# Antibody Fv designs against a Marinimicrobia rhodanese domain

The target is a rhodanese domain-containing protein from a Marinimicrobia bacterium, and the sequence used may be a single domain of it.

Target sequence: MFKKKAYFKCISITEAKAVIKSKNAAFVDIRDESSFSNSHIPNAIHLTKNNMDSFLKNKNKYDHLIVYCYHGILSRDAAEFFIKQGFKNVYSLNGGFSEYAQTQTELQRNNEAKEIL

Starting Fv: VH: EVQLQESGPSLVKPSQTLSLTCSVTGDYRPSFQSSWIRKFPGNKLEYMGYIFLLDYTVYHPSLKSRISITRDTSKNQHYLQLSSVTTEDTATYYCANGYTPYWGEGTLVTVSA VL: DIVLTQSPATLSVTPGDSVSLSCRASQSVGMDLHWYQQKSHESPRLLIKYADQRMSGIPSRFSGSGSGTDFTLSINSVETEDFGMYFCQQNSIFHHTFGGGTKLEIK

The predicted pose of the binder on its target:
């Protein structure tokens, strides 16, 4: 099928936790500065206009990129762009930072409930 | 569904800067490639360049020294500025949006003394 | 940069004829080759994306084929509304390029 070998994958938070353990794996946050500064996935690279050219020149540094935006829609277009630029394995995080944040909140609540018991 | 409309002057003098606006209605997103294409007399098309995610721009090499593509996503607009124009820049200018894009209607710009 | 060479430059046919338009790339573009139709006083219209994917609303008499460097747009039984210019476009690398076009005209 056309472009199947160079196609990005849409992945869940659970899948992303597995991928990030791989060698040369990184989260890439494409949200604006205020959103990133407010809260972001730990160790995420904040991609901006000012560092885009440098990031693209250093594509061979990364074996896996997990791209996320706020809701998981914009990151699909970004992932497709990065595949066309020659990045090896590119993923779009389903639900974006919004779903990631909800998942972290749920984990915190469950841990607190266990501590009470 | 996306609709695009070019606006700006139809006549520009040599050495001036050509400035055009593209107004987009419908499904406009920052991730779309917002682009400009021109058709010369004789039906040759040239992809002038695009602005993409994070305002990253890519320009045709022959235009890089005098082209600027910008956008304002709050207005659903993107813009072309082409400096130091000559009569060879006379063309129909199209704005476009998307990877395999939707096209505007085009606007003829004549560069003449 | 990638040069797209379209042939023939002009193709004169009678309605009902079947035709093939050629686009050759100077280096491989994979499947990232697109076909446009432009009639007089109209904006270009995307017919085929990614070499062989016909756009919604495009008549089934239009089809695309090829990959890499050699691509073909086929029109099975040309209709009077099909006359005009046909362009191929690639966008597989940083900047996009168009072919020089093929004019489809009535004989």
């Amino acid at each position: 099928m056309f472009k199947k070998k160079a196609y990005f994958k849409c992945i869940s938070i659970t899948e992303a936790k597995a991928v990030i353990k791989s060698k040369n794996a990184a989260f890439v946050d494409i949200r604006d500065e205020s959103s990133f500064s407010n809260s972001h996935i730990p160790n995420a690279i904040h991609l901006t206009k000012n560092n885009m050219d440098s990031f693209l020149k250093n594509k061979n540094k990364y074996d896996h990129l997990i791209v996320y935006c706020y809701h998981g829609i914009l990151s699909r277009d970004a992932a497709e762009f990065f595949i066309k630029q020659g990045f090896k394995n590119v993923y779009s995080l389903n639900g974006g930072f919004s779903e990631y944040a909800q998942t972290q909140t749920e984990l915190q609540r469950n841990n607190e409930a266990k501590e009470i018991l | 569904e996306v609709q695009l409309q070019e606006s700006g002057p139809s006549l520009v003098k040599p050495s001036q800067t050509l400035s055009l606006t593209c107004s987009v209605t419908g499904d406009y997103r920052p991730s779309f490639q917002s682009s400009w294409i021109r058709k010369f007399p004789g039906n040759k098309l040239e992809y002038m360049g695009y602005i993409f995610l994070l305002d990253y721009t890519v320009y045709h090499p022959s235009l890089k020294s005098r082209i600027s593509i910008t956008r304002d996503t709050s207005k659903n607009q993107h813009y072309l500025q082409l400096s130091s124009v000559t009569t060879e820049d006379t063309a129909t200018y199209y704005c476009a949006n998307g990877y395999t894009p939707y096209w505007g209607e085009g606007t003829l710009v004549t560069v003449s003394a | 940069d990638i040069v797209l060479t379209q042939s023939p430059a002009t193709l004169s046919v009678t309605p009902g004829d079947s035709v093939s338009l050629s686009c050759r790339a100077s280096q491989s573009v994979g499947m990232d080759l697109h076909w446009y139709q432009q009639k007089s006083h109209e904006s270009p219209r995307l017919l085929i994306k990614y070499a062989d994917q016909r756009m919604s609303g495009i008549p089934s008499r239009f089809s695309g084929s090829g990959s890499g460097t050699d691509f073909t747009l086929s029109i099975n039984s040309v209709e009077t509304e099909d006359f005009g210019m046909y362009f191929c476009q690639q966008n597989s690398i940083f900047h996009h390029t168009f072919g020089g076009g093929t004019k489809l005209e009535i004989k």

The site is largely helical, with a nonpolar patch (Ile30, Leu47, Met52, Leu56, Leu74, Ala78, Phe81) bordered by polar residues such as Asp53, Asp77, Lys84 and Gln85. Binder residues are marked HC (heavy chain) or LC (light chain), numbered sequentially along each, and unmarked residues are the target's. None of these binders has been made or assayed, and all structures and binding effects are computed. Each design is built from and compared with the reference, the best design up to that point.

Design 1. For HC Y99K/LC M31D, the model predicts greatly improved binding. In CDR-H3, HC Tyr99 lies against Lys84, whereas the new lysine forms salt bridges with Asp77 and Glu80, and HC Arg29 gives up its own bridge to Asp77. LC Asp31 in CDR-L1 meets Lys5, where methionine had no lasting contact. Both substitutions put a charge near its opposite, which probably explains the gain, though their shares are unknown. This becomes the reference.

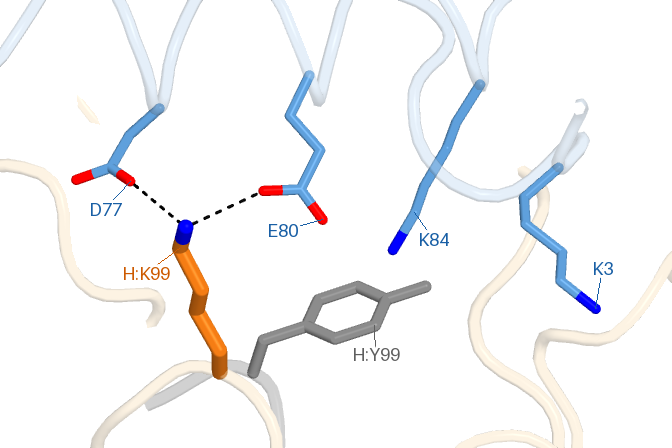
HC Y99K, with the old side chain in gray, the new one in orange, and target Lys3, Asp77, Glu80 and Lys84 in blue. Throughout, dashed lines are the polar contacts of just the one model drawn; the text follows the consensus of the predictions, so the two can differ.

Design 2. The HC L54I/LC F94Y pair is predicted to be about neutral for affinity. At HC 54 in CDR-H2, isoleucine keeps leucine's contacts with Leu47 and Thr48 and adds Ile30 and Met52. In CDR-L3, LC Tyr94 only grazes Gln85, which phenylalanine rested against, and HC Ser31 loses Leu74. These conservative changes may be individually minor or may cancel. The reference stays.

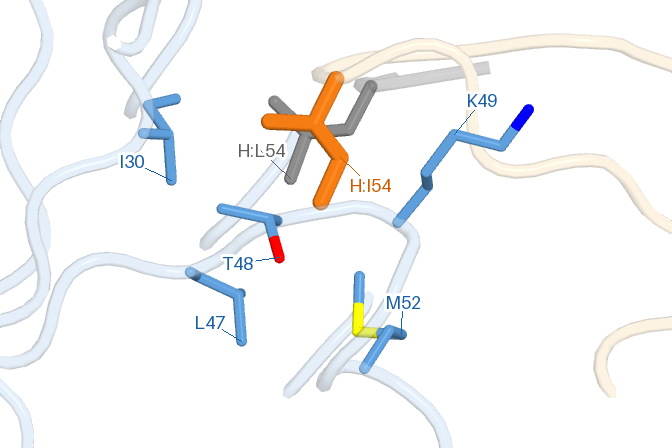
HC L54I with target Ile30, Leu47, Thr48, Lys49 and Met52.

Design 3. Swap in HC L53P/HC K99H/LC F94S and the Fv ends up a much weaker predicted binder. No reliable bound structure emerges, so only the old contacts can be read: HC Leu53 with Leu74 and Ala78, HC Lys99 with Asp77 and Glu80, and LC Phe94 with Gln85. Proline constrains the loop, histidine is mostly uncharged, and serine offers little nonpolar surface. Any of these could be responsible, and none is kept.

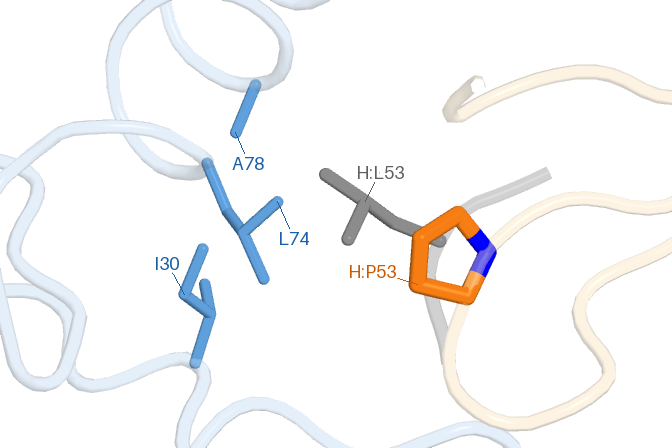
HC L53P laid onto the reference pose, with target Ile30, Leu74 and Ala78.

Design 4. Computed affinity following HC Y56V/LC Y50R turns out far lower. HC Tyr56 in CDR-H2 lies across Met52, Asp53 and Leu56 and hydrogen-bonds to Asp53, while the short, nonpolar valine retains only Met52. LC Arg50 in CDR-L2 gains a hydrogen bond to Tyr7, but puts positive charge where tyrosine skirted Lys5, Glu80 and Lys84. The Ser31 (HC) contact with Leu74 and the Asp31 (LC) contact with Lys5 also lapse. Lost coverage at HC 56 is a likely contributor, and the design is dropped.

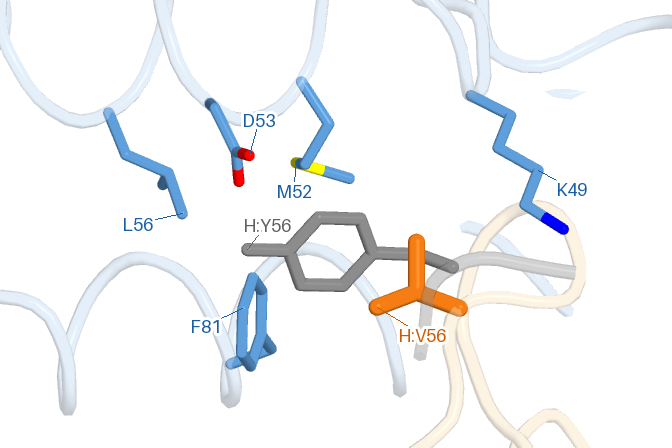
HC Y56V with target Lys49, Met52, Asp53, Leu56 and Phe81.

Design 5. The Fv bearing LC D52S/LC S92N/LC F94W is expected to hold the target less well than the reference. LC 52 stays clear of the target and LC 92 stays at the fringe of Lys84. Tryptophan at LC 94 adds Leu56 to the Gln85 contact, but HC Lys99 loses its bridge to Asp77. The larger ring may disturb the fit, or removing an acid may matter near this lysine-rich target. The reference is unchanged.

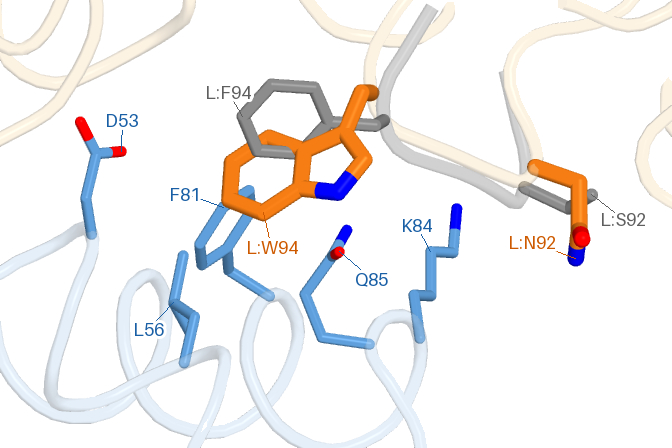
LC F94W and LC S92N with target Asp53, Leu56, Phe81, Lys84 and Gln85.

Design 6. The HC F52I/HC L53F/HC G98R variant's predicted affinity rises above the reference. HC Leu53 reaches Leu74 and Ala78, and phenylalanine extends this to Ile30, Met52, Phe81 and Phe82. HC Ile52 keeps its predecessor's contact with Phe81, and HC Arg98, like the glycine, has no persistent target contact. HC Ser31 loses Leu74 and LC Asp31 loses Lys5. An aromatic ring filling the nonpolar patch is the likeliest source of the gain, although it is not tested alone. All three substitutions enter the reference.

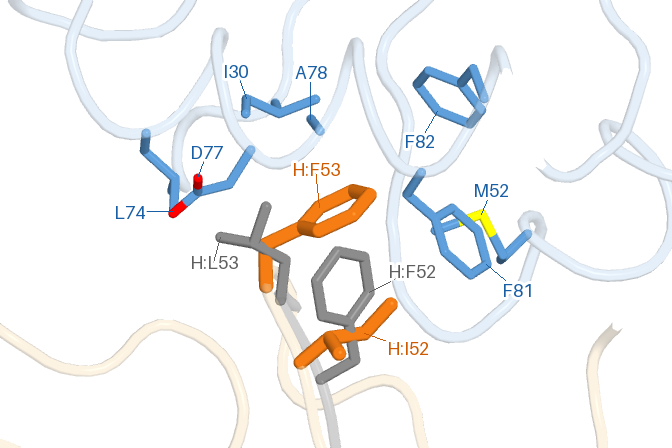
HC L53F and HC F52I with target Ile30, Met52, Leu74, Ala78, Phe81 and Phe82.

Design 7. Model output for HC L54F/HC Y56R shows severely impaired binding. HC Phe54 adds Lys49 and Met52 to leucine's contacts with Ile30, Leu47 and Thr48. HC Arg56 keeps Met52 and replaces the hydrogen bond to Asp53 with a salt bridge. These contacts look favorable, but the Fv shifts on the target, suggesting that the new side chains do not fit the original arrangement. Neither is carried forward.

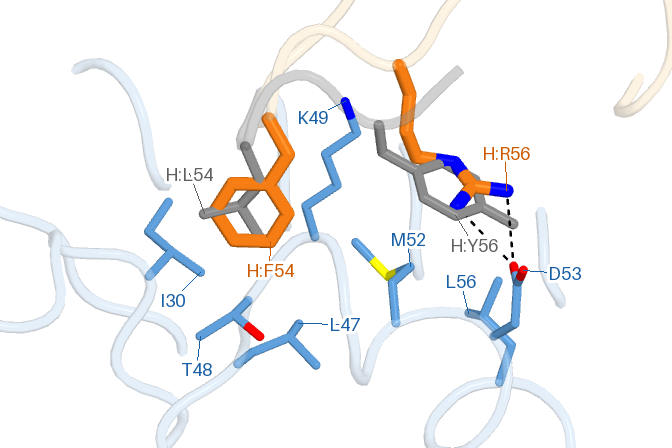
HC L54F and HC Y56R with target Ile30, Leu47, Thr48, Lys49, Met52 and Asp53.

Design 8. The HC F32V/LC N91R/LC F94L substitutions leave predicted affinity essentially as it is. In CDR-H1, HC Val32 gives up phenylalanine's contact with Leu74 and only brushes Asp77. LC 91 keeps its hydrogen bond to Lys84, which runs through the backbone and so need not depend on the side chain. LC Leu94 retains Phe81 and Gln85 but loses Leu56, suggesting that an aliphatic group can serve here. The reference stands.

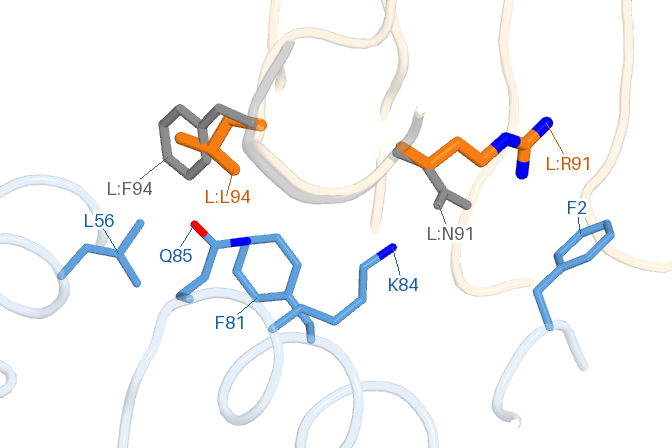
LC F94L and LC N91R with target Leu56, Phe81, Lys84 and Gln85.

Design 9. With HC F32R/HC Y56L swapped in, the Fv is modelled to bind much like the reference. HC Arg32 trades Leu74 for contact with Ile73 and a salt bridge to Asp77. HC Leu56 loses Asp53 and its hydrogen bond but lies against Lys49, Met52 and Phe81. HC Asp55 gains a backbone hydrogen bond to Lys49, while HC Phe53 loses Phe82. The tyrosine is thus replaceable in this setting, perhaps because the new contacts compensate. The design is not adopted.

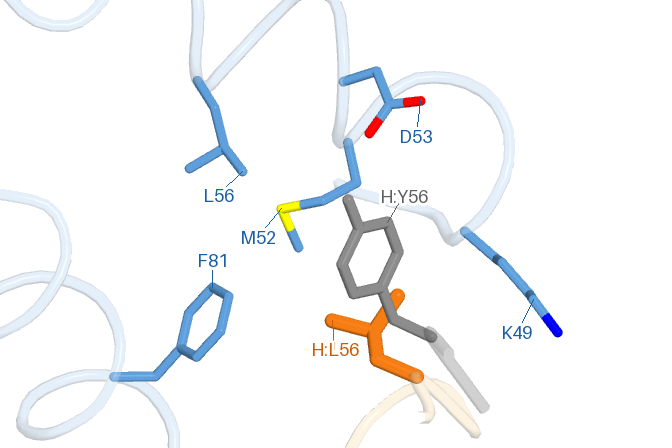
HC Y56L with target Lys49, Met52, Asp53, Leu56 and Phe81.

Design 10. Predicted affinity after HC L54V/LC Q53E comes out higher. HC Val54 keeps Ile30 and Thr48 and gives up Leu47. In CDR-L2, LC Gln53 has no stable contact, whereas glutamate, similar in size but charged, forms a salt bridge with Lys5. That bridge is the more evident explanation, though the compact valine may also fit more easily. This is the new reference.

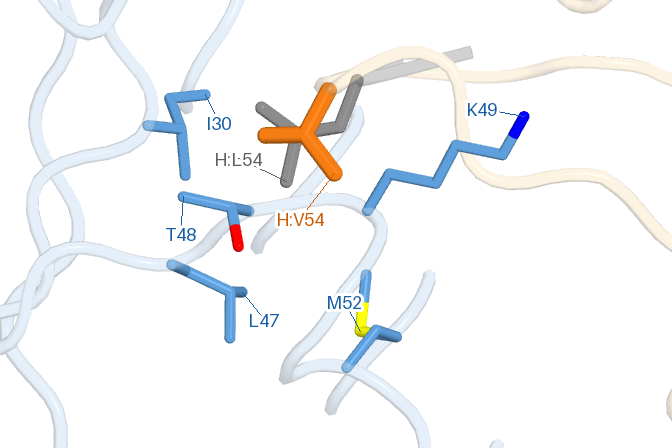
HC L54V with target Ile30, Leu47, Thr48, Lys49 and Met52.

Design 11. The Fv carrying HC F32Y/HC Y56V is predicted to bind far worse than the reference. HC Tyr32 settles against Leu74 and Asp77, where phenylalanine now only skims Asp77. HC Val56 keeps Met52 but loses Asp53 and the hydrogen bond, and HC Lys99 loses its bridge to Glu80. This valine also features in the large drop of design 4, so it is probably too short to stand in for tyrosine as leucine does in design 9. The pair is discarded.

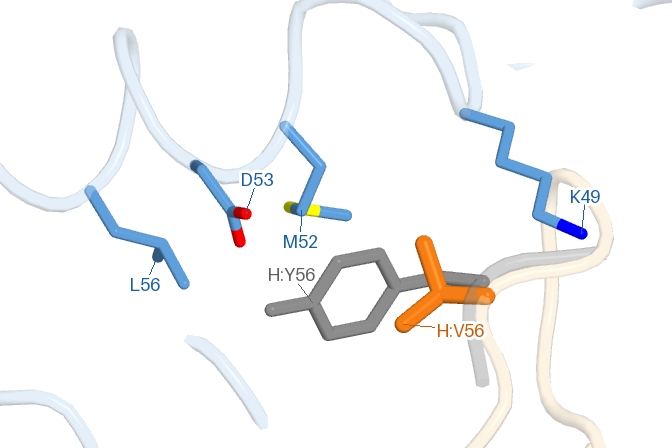
HC Y56V with target Lys49, Met52, Asp53 and Leu56.

Design 12. The LC D32P/LC E53Q variant's computed affinity sinks below the reference. LC Asp32 in CDR-L1 pairs with Lys84 and LC Glu53 with Lys5, and neither uncharged replacement holds a contact. The bridge from HC Lys99 to Glu80 goes too. The result supports placing acids opposite these lysines, although proline may also alter the loop. Both acids stay.

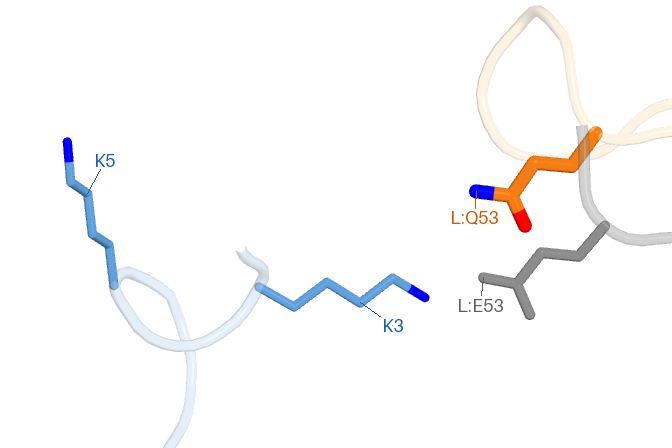
LC E53Q with target Lys3 and Lys5.

Design 13. The model reports little change in binding for HC R29V/HC F32Q/HC Q33L, all in CDR-H1. HC Val29 loses arginine's glancing contact with Ile73, HC Gln32 moves against Leu74 and Asp77, and HC 33 remains off the target. These side chains appear to contribute little at this stage. The reference is retained.

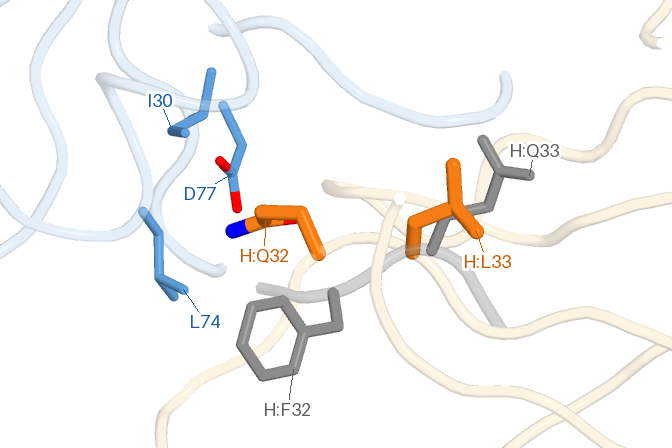
HC F32Q and HC Q33L with target Ile30, Leu74 and Asp77.

Design 14. The HC V54D/LC E53D substitutions sharply reduce predicted affinity. The model cannot place this Fv with confidence, so its contacts are unknown. HC Val54 sits against Ile30 and Thr48, where burying a carboxylate would probably be costly. Aspartate at LC 53 keeps the charge but may be too short to reach Lys5. Neither is kept.

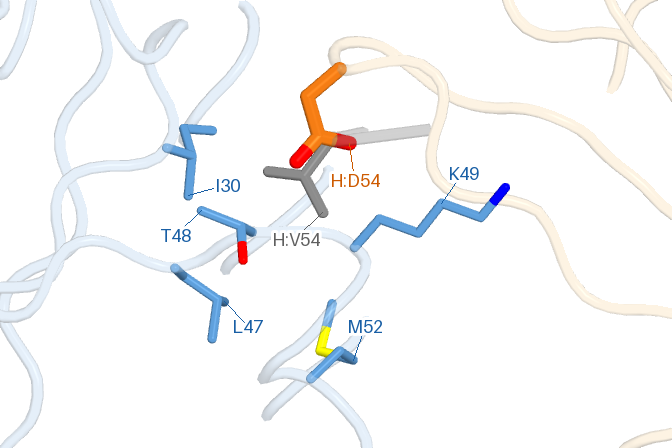
HC V54D laid onto the reference pose, with target Ile30, Leu47, Thr48, Lys49 and Met52.

Design 15. Introduce HC Q33L/HC D55A/LC H96Y and the Fv is expected to bind about as the reference does. HC 33 and LC 96 have no sustained target contact before or after, and HC 55 stays at the margin of Lys49 as either aspartate or alanine. Their peripheral placement probably explains the tolerance. The reference remains.

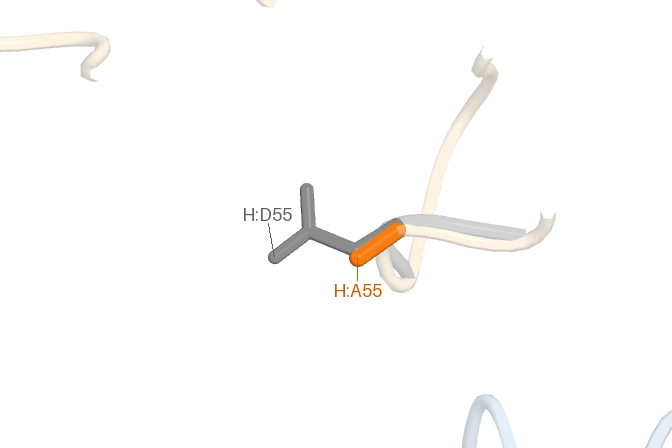
HC D55A, with no target residue near enough to be drawn.

Design 16. Modelled affinity following HC V54G/LC H96F is much lower. Glycine gives up valine's contacts with Ile30 and Thr48 and only grazes Lys49 and Leu74, while LC 96 stays off the target. The Fv shifts: HC Tyr56 moves from Asp53 to Lys49, HC Lys64 pairs with Asp53, and HC Tyr50 meets Phe81. Removing the HC 54 side chain probably leaves a gap and loosens the loop. The design is set aside.

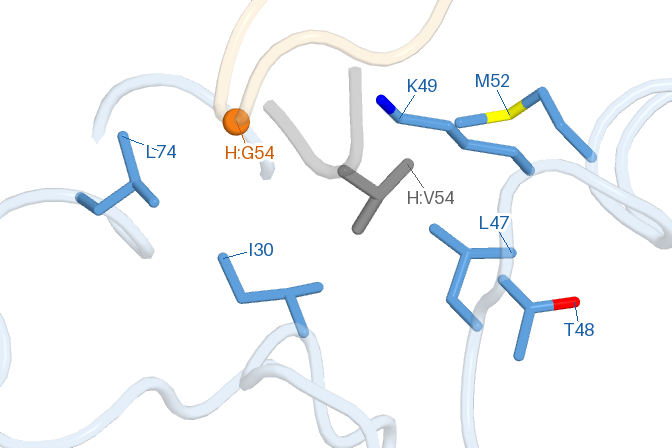
HC V54G with target Ile30, Leu47, Thr48, Lys49, Met52 and Leu74.

Design 17. The Fv with HC Y56H/LC D31E is predicted to bind more weakly than the reference. HC His56 keeps Met52 and gains Phe81 but loses Asp53 and the hydrogen bond. LC 31 remains marginal, moving from Lys4 and Lys5 to Phe2, Lys3 and Lys4. Histidine may be too short to replace tyrosine's hydroxyl and too polar to match leucine's packing. The reference is kept.

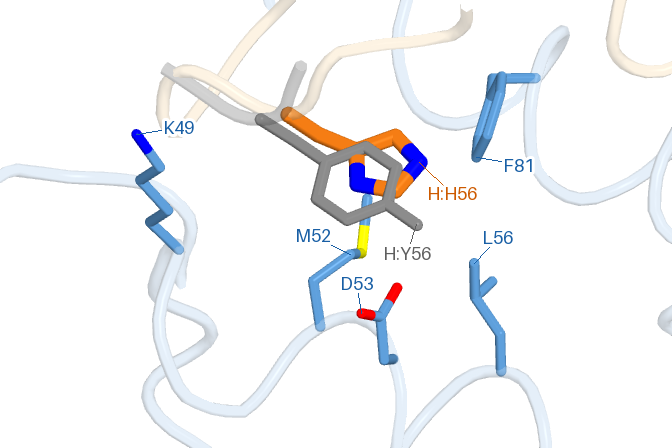
HC Y56H with target Lys49, Met52, Asp53, Leu56 and Phe81.

The best overall is design 10, which carries HC F52I/L53F/L54V/G98R/Y99K and LC M31D/Q53E. Its interface is modelled with confidence, and its predicted binding is far stronger than that of the starting Fv.

Final Fv: VH: EVQLQESGPSLVKPSQTLSLTCSVTGDYRPSFQSSWIRKFPGNKLEYMGYIIFVDYTVYHPSLKSRISITRDTSKNQHYLQLSSVTTEDTATYYCANRKTPYWGEGTLVTVSA VL: DIVLTQSPATLSVTPGDSVSLSCRASQSVGDDLHWYQQKSHESPRLLIKYADERMSGIPSRFSGSGSGTDFTLSINSVETEDFGMYFCQQNSIFHHTFGGGTKLEIK

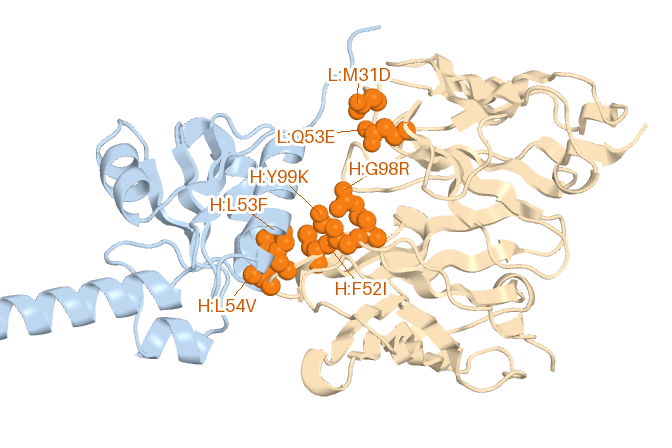
The final complex, with the target in pale blue, the binder in pale orange, and side chains that differ from the start as orange spheres.

Because the substitutions come in groups, single-position preferences are inferred. The predictions favor a nonpolar core from CDR-H2: phenylalanine at HC 53 against Ile30, Met52, Ala78, Phe81 and Phe82, isoleucine at HC 52 against Phe81, and a modest aliphatic residue such as valine at HC 54 against Ile30 and Thr48. HC 56 suits tyrosine, which covers Met52 and hydrogen-bonds to Asp53, with leucine tolerated alongside HC Arg32. LC 94 suits phenylalanine near Leu56 and Gln85, and appears to accept leucine or tyrosine.

Around this core, the predictions favor complementary charges: lysine at HC 99 for Glu80, aspartate at LC 32 for Lys84, and glutamate at LC 53 for Lys5. HC 29, 32, 33 and 55 appear permissive. They argue against proline at HC 53; glycine, aspartate or phenylalanine at HC 54; valine, arginine or histidine at HC 56; serine or tryptophan at LC 94; and removing the paired charges.